A glutamate stands out on one strand of this target, a cupin domain-containing protein from the Bacteroidota/Chlorobiota group. In the starting antibody Fv, it faces both a lysine and an aspartate of the light chain.

Target: MMVKVKFEAGGIGTPHSHPHTQVTYIESGVFETTIGDKTSILRTGDGFFVPPDVVHGVVCHEAGLLIDCFAPYREDFVALP

Starting Fv: VH: QVQLVQSGAEVKKPGSSVKVSCKASGGKSNNDISSWVRQAPGQGLEWMGWIVSAFKTANYAQKFQGRVIITADESSNTAYMELNSLKSEDTAVYYCAKSIQKKLPPGYYNPYTGFDIWGQGTMVTVSS VL: DIVLTQTPLSLPVSLGDQASISCRSSQSLLDIFGDNYLHWYLQKPGQSPKLLIYKASNRASGVPDRFSGSGSGTDFTLKISRVEAEDLGVYFCSQSLKPARITFGAGTKLELK

Here is the predicted structure of the unmutated complex.
């Protein structure tokens, strides 16, 4: 499952975890990314991997787009009315 | 209606430290950005830094790097700003401020819209 | 850091006048989506600042429609169509294009002649 997420400056992807494996690609922008206890600044062209059940989140420093890929797919993203 | 209530005025000697608290009431949230802004008497506003409470990660203005520590306690909805090695130039009113971010799809929040909510300010006087 | 230059620094008015305050940024405040990250605040004597206008032209909740913001990129204007006594105080512009490097203009004092 692949999801494109728009972030404006100061936007937050709140810390959370899920059983799905996640890979994220930064199409554009600058993001402060936390995976477990590790925090990194990632930029256009960077990516990160989130193992199952690992707490992760982002803070947008420069507006941009993230591409989130999940395996298996996120049923809660497709179950919306 | 979120309100920010700050700790009371303080008088400090040069070389000491001050720790100002900012408690949020009447709302949430552990996933907010809390900012600190100061204003010397008769002067403008100066951004000091911010913390994302949910990550407990702080960013500081270059001028204050190494002297300021911003922390948050999620259990009490309270943010703190500690300024070390005080000088007379640090005499100012210290404000905490927040931007209300609109919730989007699960786990995402809308971008920063300026500081909607300000504490009442805390006067810190540094004198010998 | 992004420098914001306000003009004028002092603006004497009579009640009922139109007032206009300028803010110029050292860098464009447009993001890649076309939003301008320029905000206006009013600080009345003895009070905390209050948000008036966000993202150049949007009035914050409860702000009267006599306040309007305009501009894009580097040049921004705050206008008050008819100044009232409660509008007196210091007006600040601020940018959050870099949310970890927020800056403010020096302020414009709106005061009676």
């Amino acid at each position: 499952m692949m999801v494109k997420v728009k972030f404006e400056a100061g936007g937050i992807g709140t810390p959370h975890s899920h059983p799905h494996t996640q890979v994220t690609y930064i199409e554009s922008g600058v993001f402060e990314t936390t995976i477990g206890d590790k925090t990194s600044i990632l930029r256009t062209g960077d990516g990160f991997f989130v193992p199952p059940d690992v707490v992760h989140g982002v803070v947008c420093h420069e507006a941009g787009l993230l591409i989130d890929c999940f395996a298996p797919y996120r049923e809660d993203f497709v179950a919306l009315p | 209606q979120v309100q920010l209530v700050q700790s009371g005025a303080e008088v400090k000697k040069p070389g000491s430290s001050v720790k100002v608290s900012c408690k949020a009431s009447g709302g949430k949230s552990n996933n907010d950005i809390s900012s600190w802004v100061r204003q010397a008497p008769g002067q403008g506003l100066e951004w000091m830094g911010w913390i994302v409470s949910a990550f407990k990660t702080a960013n500081y203005a270059q001028k204050f790097q190494g002297r300021v520590i911003i922390t948050a306690d999620e259990s009490s909805n309270t943010a703190y700003m500690e300024l070390n090695s005080l000088k007379s130039e640090d005499t100012a009113v210290y404000y905490c401020a927040k931007s209300i971010q609109k919730k989007l799809p699960p786990g995402y929040y809308n971008p920063y819209t300026g500081f909607d909510i300000w504490g009442q300010g805390t006067m810190v006087t540094v004198s010998s | 850091d992004i420098v914001l230059t306000q003009t004028p620094l002092s603006l004497p008015v009579s009640l009922g006048d139109q007032a206009s305050i300028s803010c110029r940024s050292s860098q464009s405040l447009l993001d890649i989506f076309g939003d301008n990250y320029l905000h206006w605040y009013l600080q009345k004597p003895g009070q905390s600042p209050k948000l008036l206008i966000y993202k150049a032209s949007n009035r914050a909740s409860g702000v009267p429609d006599r306040f309007s913001g305009s501009g894009s990129g580097t040049d921004f204007t705050l206008k008050i169509s008819r100044v009232e006594a409660e509008d007196l105080g210091v007006y600040f512009c601020s940018q959050s294009l870099k949310p970890a490097r927020i800056t403010f203009g020096a302020g414009t004092k709106l005061e009676l002649k």

All structures and binding effects here are computed, not measured. Numbering is sequential along each chain. Antibody residues are marked heavy or light, and all others are the target's. The template is the best design so far.

Problem: What do heavy p.Phe55Leu in CDR-H2 and light p.Pro99Ile in CDR-L3 do to the starting design?

Solution: The variant ranks higher and becomes the template. Heavy Leu55 keeps Pro15 and Gly57 but loses Thr34, Val58 and Val59. Light Ile99 gains a backbone hydrogen bond with His61, plausibly because it has the amide hydrogen that proline lacks. Heavy Trp50 also reaches His61, while light Lys98 loses its salt bridge to Glu62. Neither substitution is tested alone.

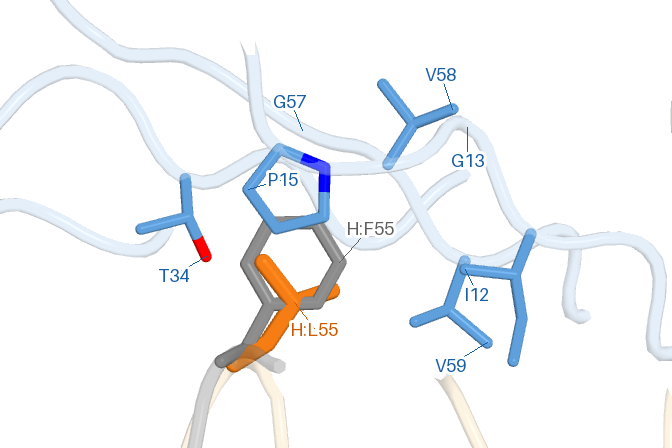
Heavy p.Phe55Leu near Pro15, Gly57 and Val59, with the old side chain gray, the new one orange and target residues blue. Each close-up shows one of several predicted models, with close polar atoms joined by dashes; the text goes by what most predictions agree on, which may be fewer bonds.

Problem: What follows from heavy p.Leu55Phe and p.Pro105Leu with light p.Phe33His and p.Ala100Ser?

Solution: The modelled interface improves, and all four are carried forward. Heavy Phe55 recovers Val58 and Val59, and heavy Leu105 in CDR-H3 finds a hydrophobic partner in Phe77. In CDR-L1, light His33 keeps most of the old ring's contacts and adds hydrogen bonds to the Phe7 and Gly64 backbone. Light Ser100 only grazes His61. The added nonpolar and polar contacts may both contribute.

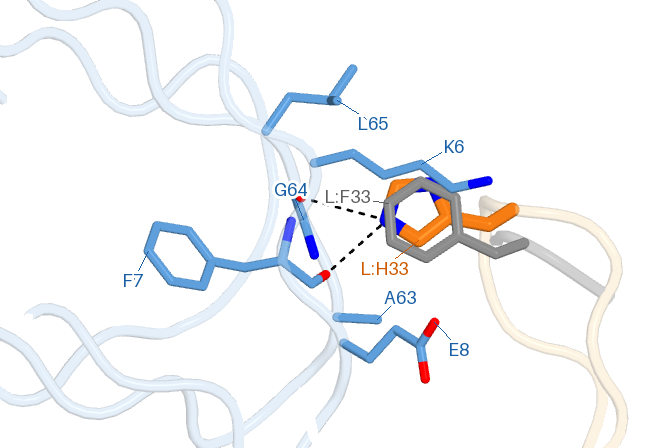
Light p.Phe33His beside Lys6, Phe7, Gly64 and Leu65.

Problem: How does CDR-H3 respond to heavy p.Tyr108Ala and p.Pro111Asp?

Solution: This is a far poorer predicted binder. Heavy Tyr108 lies against Val5, Phe7 and Phe77 and hydrogen-bonds to Asp68, all beyond alanine's reach. Heavy Asp111 gives up proline's fit against Ala9 and Gly10 and brings negative charge near Glu8. Heavy Leu105 and Pro106 lose contacts too, suggesting a wider loosening of the loop.

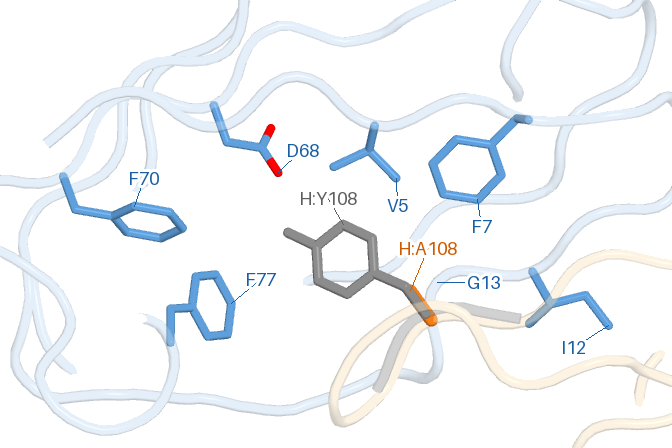
Heavy p.Tyr108Ala amid Val5, Phe7, Asp68 and Phe77.

Problem: What about heavy p.Pro106Lys, p.Gly107Asp, p.Asn110Gln and p.Pro111Phe together?

Solution: The variant ranks far lower, despite salt bridges from heavy Lys106 to Asp76 and from heavy Asp107 to Arg74. Heavy position 106 loses Phe77, heavy Gln110 loses Phe7 and the hydrogen bond to the Lys6 backbone, and heavy Phe111 loses Ala9. Replacing a glycine and two prolines may also disturb the loop's shape.

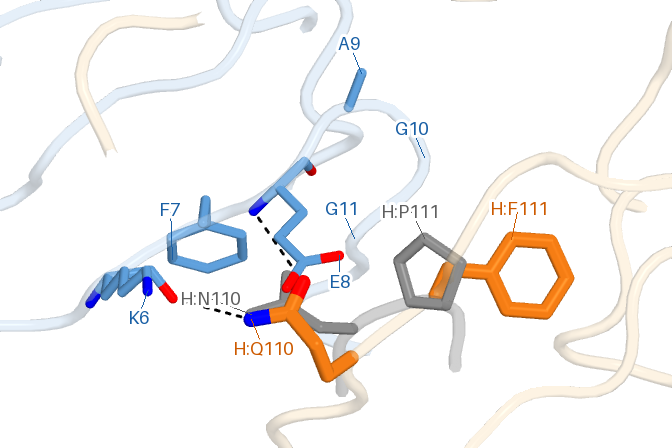
Heavy p.Asn110Gln and p.Pro111Phe along Lys6 to Gly11.

Problem: Do light p.Ile32Leu and p.Ser96Gly make a difference?

Solution: The ranking is essentially unchanged, and the template stays. Light Leu32 only brushes Ala63 and Gly64, where isoleucine sits more snugly. Light position 96 skims Ala9 either way. Neither side chain seems critical.

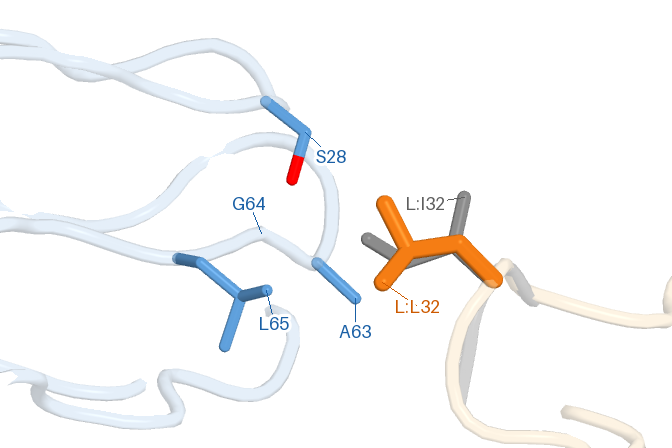
Light p.Ile32Leu near Ala63, Gly64 and Leu65.

Problem: How does heavy p.Asn110Thr fare with light p.Ile99Arg?

Solution: The modelled interface deteriorates sharply. Heavy Asn110 hydrogen-bonds to the backbone of Lys6 and Glu8 and rests against Phe7, whereas the shorter, branched threonine makes only faint contact. Light Arg99 preserves isoleucine's contacts with Gly10 and His61. That points toward the lost asparagine, although a cost from arginine cannot be excluded.

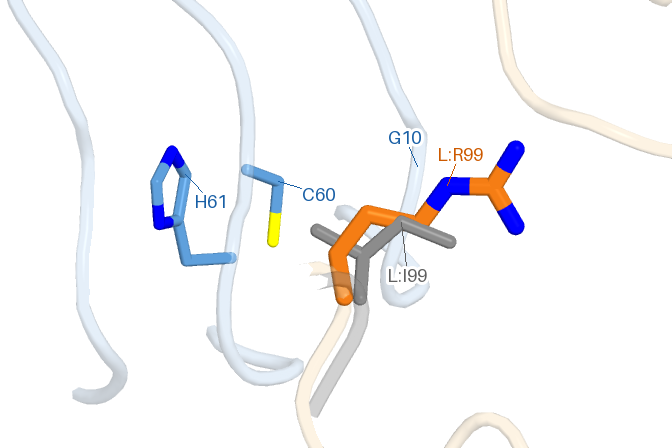
Light p.Ile99Arg beside Gly10 and His61.

Problem: What happens with heavy p.Leu104Phe and p.Pro111Leu?

Solution: The pair is expected to hurt. Heavy Phe104 makes firmer contact with Val5, but heavy Leu111 loses Ala9, heavy Asn110 loses Phe7, and heavy Pro106 loses Asp76. Proline's rigidity may help position the surrounding loop.

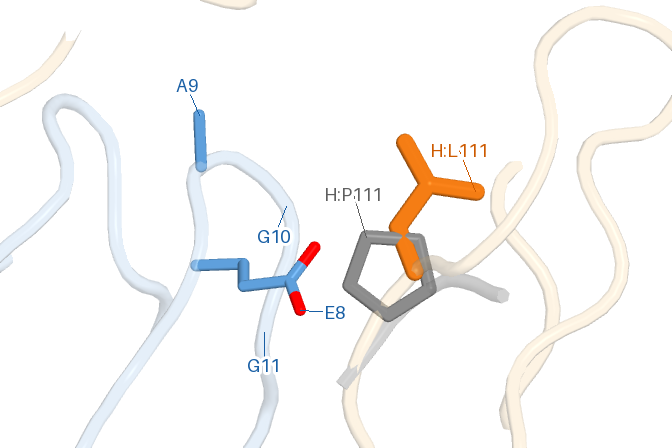
Heavy p.Pro111Leu near Ala9 and Gly10.

Problem: What is the effect of heavy p.Gln101Leu with light p.Asp31Asn?

Solution: The pair is expected to help, and both enter the template. Heavy Leu101 gives up a hydrogen bond to the Gly10 backbone and merely grazes Ile12, while light Asn31 still meets Ala63. The contacts do not explain the gain. Removing a negative charge in the neighbourhood of Glu8 and Glu62 is one possible reason.

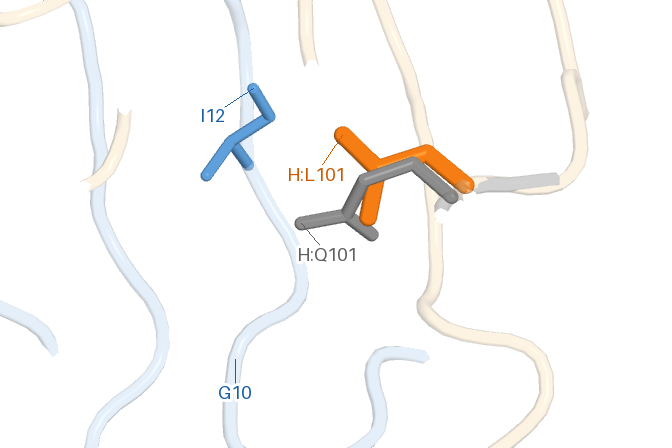
Heavy p.Gln101Leu near Gly10 and Ile12.

Problem: Where do heavy p.Tyr109Leu and light p.Ser96Asp lead?

Solution: The variant ranks lower. Heavy Leu109 keeps the backbone hydrogen bond with Ile12 but loses the ring's close fit over Ile12 and Thr14. Light Asp96 adds charge while hardly meeting Ala9. A new hydrogen bond from light Asn31 to Glu8 apparently fails to compensate.

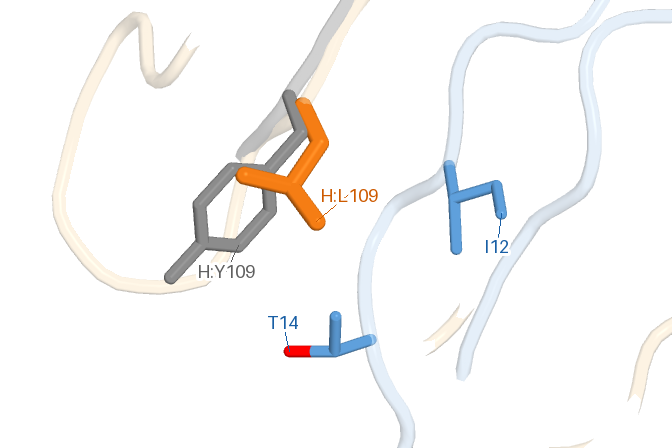
Heavy p.Tyr109Leu beside Ile12 and Thr14.

Problem: What comes of heavy p.Ser34Thr, p.Val52Ile and p.Phe55Val with light p.Arg101Ser?

Solution: Predicted binding is about level, so none is adopted. Heavy Ile52 settles against Ile12, while the smaller heavy Val55 keeps Pro15 and Val59 but loses Gly57 and Val58. These effects may cancel. The other two positions make no lasting target contact before or after.

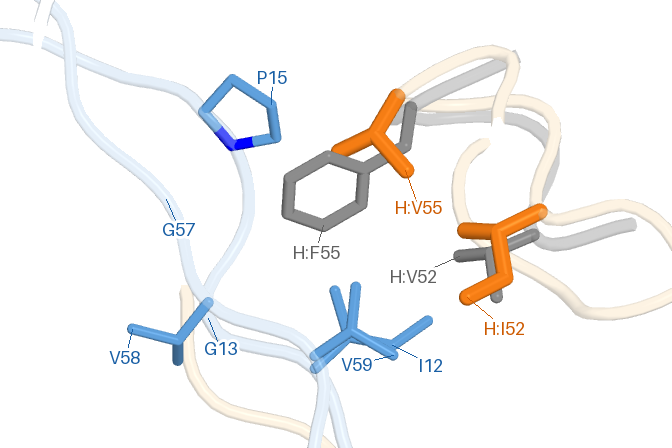
Heavy p.Phe55Val and p.Val52Ile near Ile12, Pro15 and Val59.

Problem: What if heavy p.Tyr109Leu is paired with heavy p.Ala54Ser?

Solution: The result is a poorer predicted binder. Heavy Ser54 meets Pro15 as alanine does, with no hydrogen bond to the target for its hydroxyl. Heavy Leu109 retains Thr14 and the backbone bond but loses side-chain contact with Ile12. Leucine again seems to cover less of this surface than tyrosine.

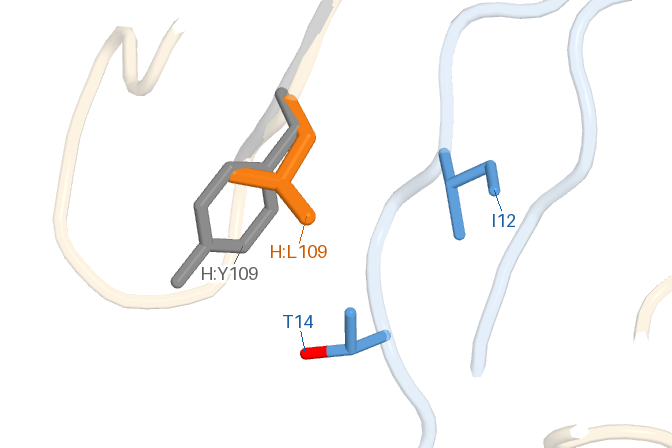
Heavy p.Tyr109Leu with Ile12 and Thr14.

Problem: How do heavy p.Tyr109Asp and light p.Ile32Thr compare with the template?

Solution: They rank much lower. Heavy Asp109 keeps only the backbone bond with Ile12, and a small charged group probably makes a poor cover for Ile12 and Thr14. Light Thr32 exchanges nonpolar contact with Ala63 for a hydrogen bond to its backbone.

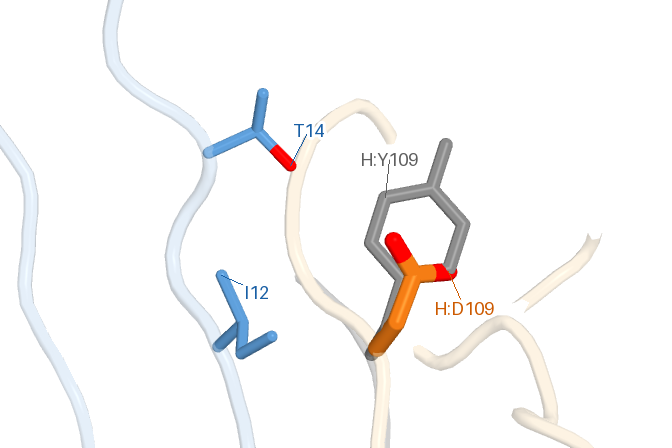
Heavy p.Tyr109Asp next to Ile12 and Thr14.

Problem: What do heavy p.Phe55Trp, p.Pro106Leu and p.Tyr108Leu do alongside light p.Ile32Phe?

Solution: The modelled interface deteriorates. Heavy Trp55 adds Thr34 and His56 while losing Val58, and light Phe32 shifts from Ala63 to Ser28 and Leu65. Heavy Leu106 loses proline's fit against Asp76, Phe77 and Leu80. Heavy Leu108 keeps Val5 and Phe7 but loses Phe77 and the Asp68 hydrogen bond. These CDR-H3 losses plausibly outweigh the new contacts.

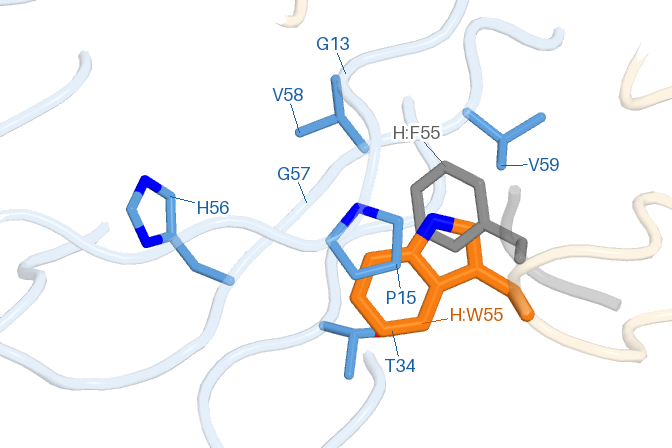
Heavy p.Phe55Trp near Pro15, Thr34, His56 and Val59.

Problem: What happens when heavy p.Gly107Met accompanies heavy p.Tyr109Leu?

Solution: Together they are expected to hurt greatly. Heavy Met107 keeps its backbone bonds to Thr14 and reaches His16, but heavy Leu109 loses Thr14, and heavy Tyr108 trades Phe77 for Gly13. The drop exceeds those of the other variants with heavy Leu109, hinting that the loop needs glycine's small size or backbone freedom.

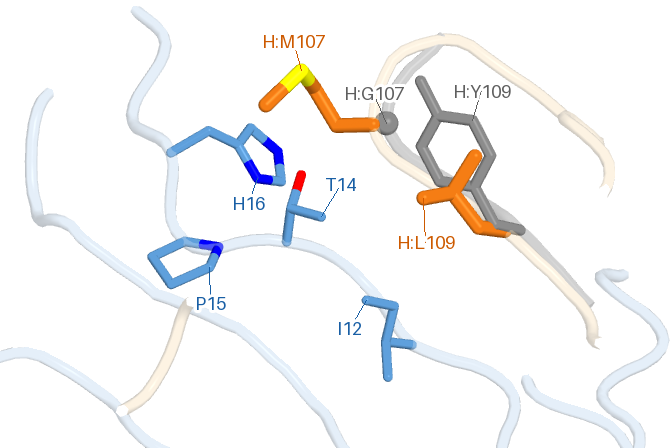
Heavy p.Gly107Met and p.Tyr109Leu near Ile12, Thr14 and His16.

Problem: What results from heavy p.Tyr108His with light p.Ser96Thr?

Solution: This variant ranks lower. Heavy His108 keeps Phe7 but loses Val5, Phe77 and the hydrogen bond to Asp68, suggesting that the smaller ring cannot span the site. Light Thr96, like serine, only skims Ala9.

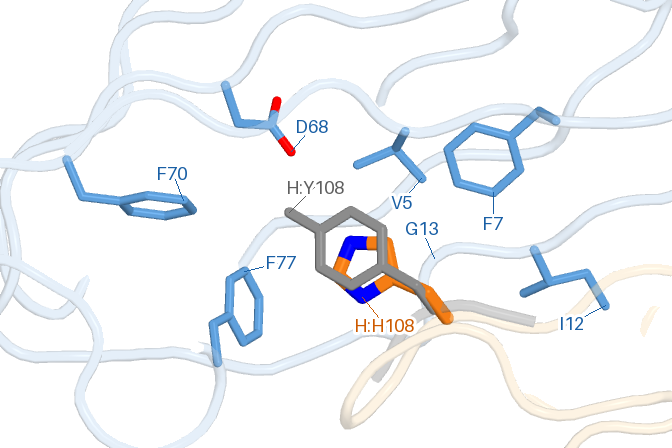
Heavy p.Tyr108His amid Val5, Phe7, Asp68 and Phe77.

The best design overall is the template from the eighth variant, a far better predicted binder than the start, with a confidently modelled interface. It carries heavy p.Gln101Leu and p.Pro105Leu, and light p.Asp31Asn, p.Phe33His, p.Pro99Ile and p.Ala100Ser.

Final Fv: VH: QVQLVQSGAEVKKPGSSVKVSCKASGGKSNNDISSWVRQAPGQGLEWMGWIVSAFKTANYAQKFQGRVIITADESSNTAYMELNSLKSEDTAVYYCAKSILKKLLPGYYNPYTGFDIWGQGTMVTVSS VL: DIVLTQTPLSLPVSLGDQASISCRSSQSLLNIHGDNYLHWYLQKPGQSPKLLIYKASNRASGVPDRFSGSGSGTDFTLKISRVEAEDLGVYFCSQSLKISRITFGAGTKLELK

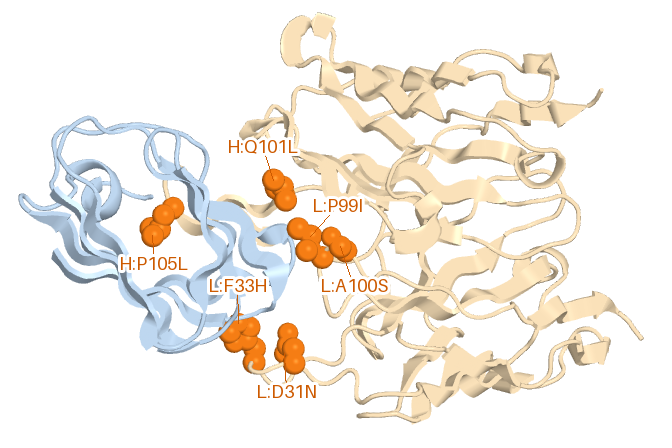
The final complex, with the target pale blue, the binder pale orange and side chains that differ from the start as orange spheres.

What does this target want? With substitutions always made in groups, the position-by-position answer is inferred. The predictions favor a CDR-H3 that hydrogen-bonds to the target backbone from Lys6 to Thr14 and covers the neighbouring hydrophobic surface. That means nonpolar heavy Leu105 and Pro106 against Phe77 and Leu80, glycine at heavy 107, and tyrosines at heavy 108, bridging Val5, Phe7, Phe77 and Asp68, and heavy 109, covering Ile12 and Thr14. Heavy Asn110 supplies a short amide for backbone bonds, followed by a rigid heavy Pro111.

Around this core, the predictions favor a hydrophobic heavy 55 of flexible size over Pro15, a polar ring at light 33, a free backbone amide at light 99 for His61, and a neutral light 31. Light Lys55 and Lys98 complement Glu8 and Glu62. They disfavor shrinking either tyrosine, replacing heavy Asn110, or giving up the loop's glycine and remaining prolines, even in exchange for new salt bridges.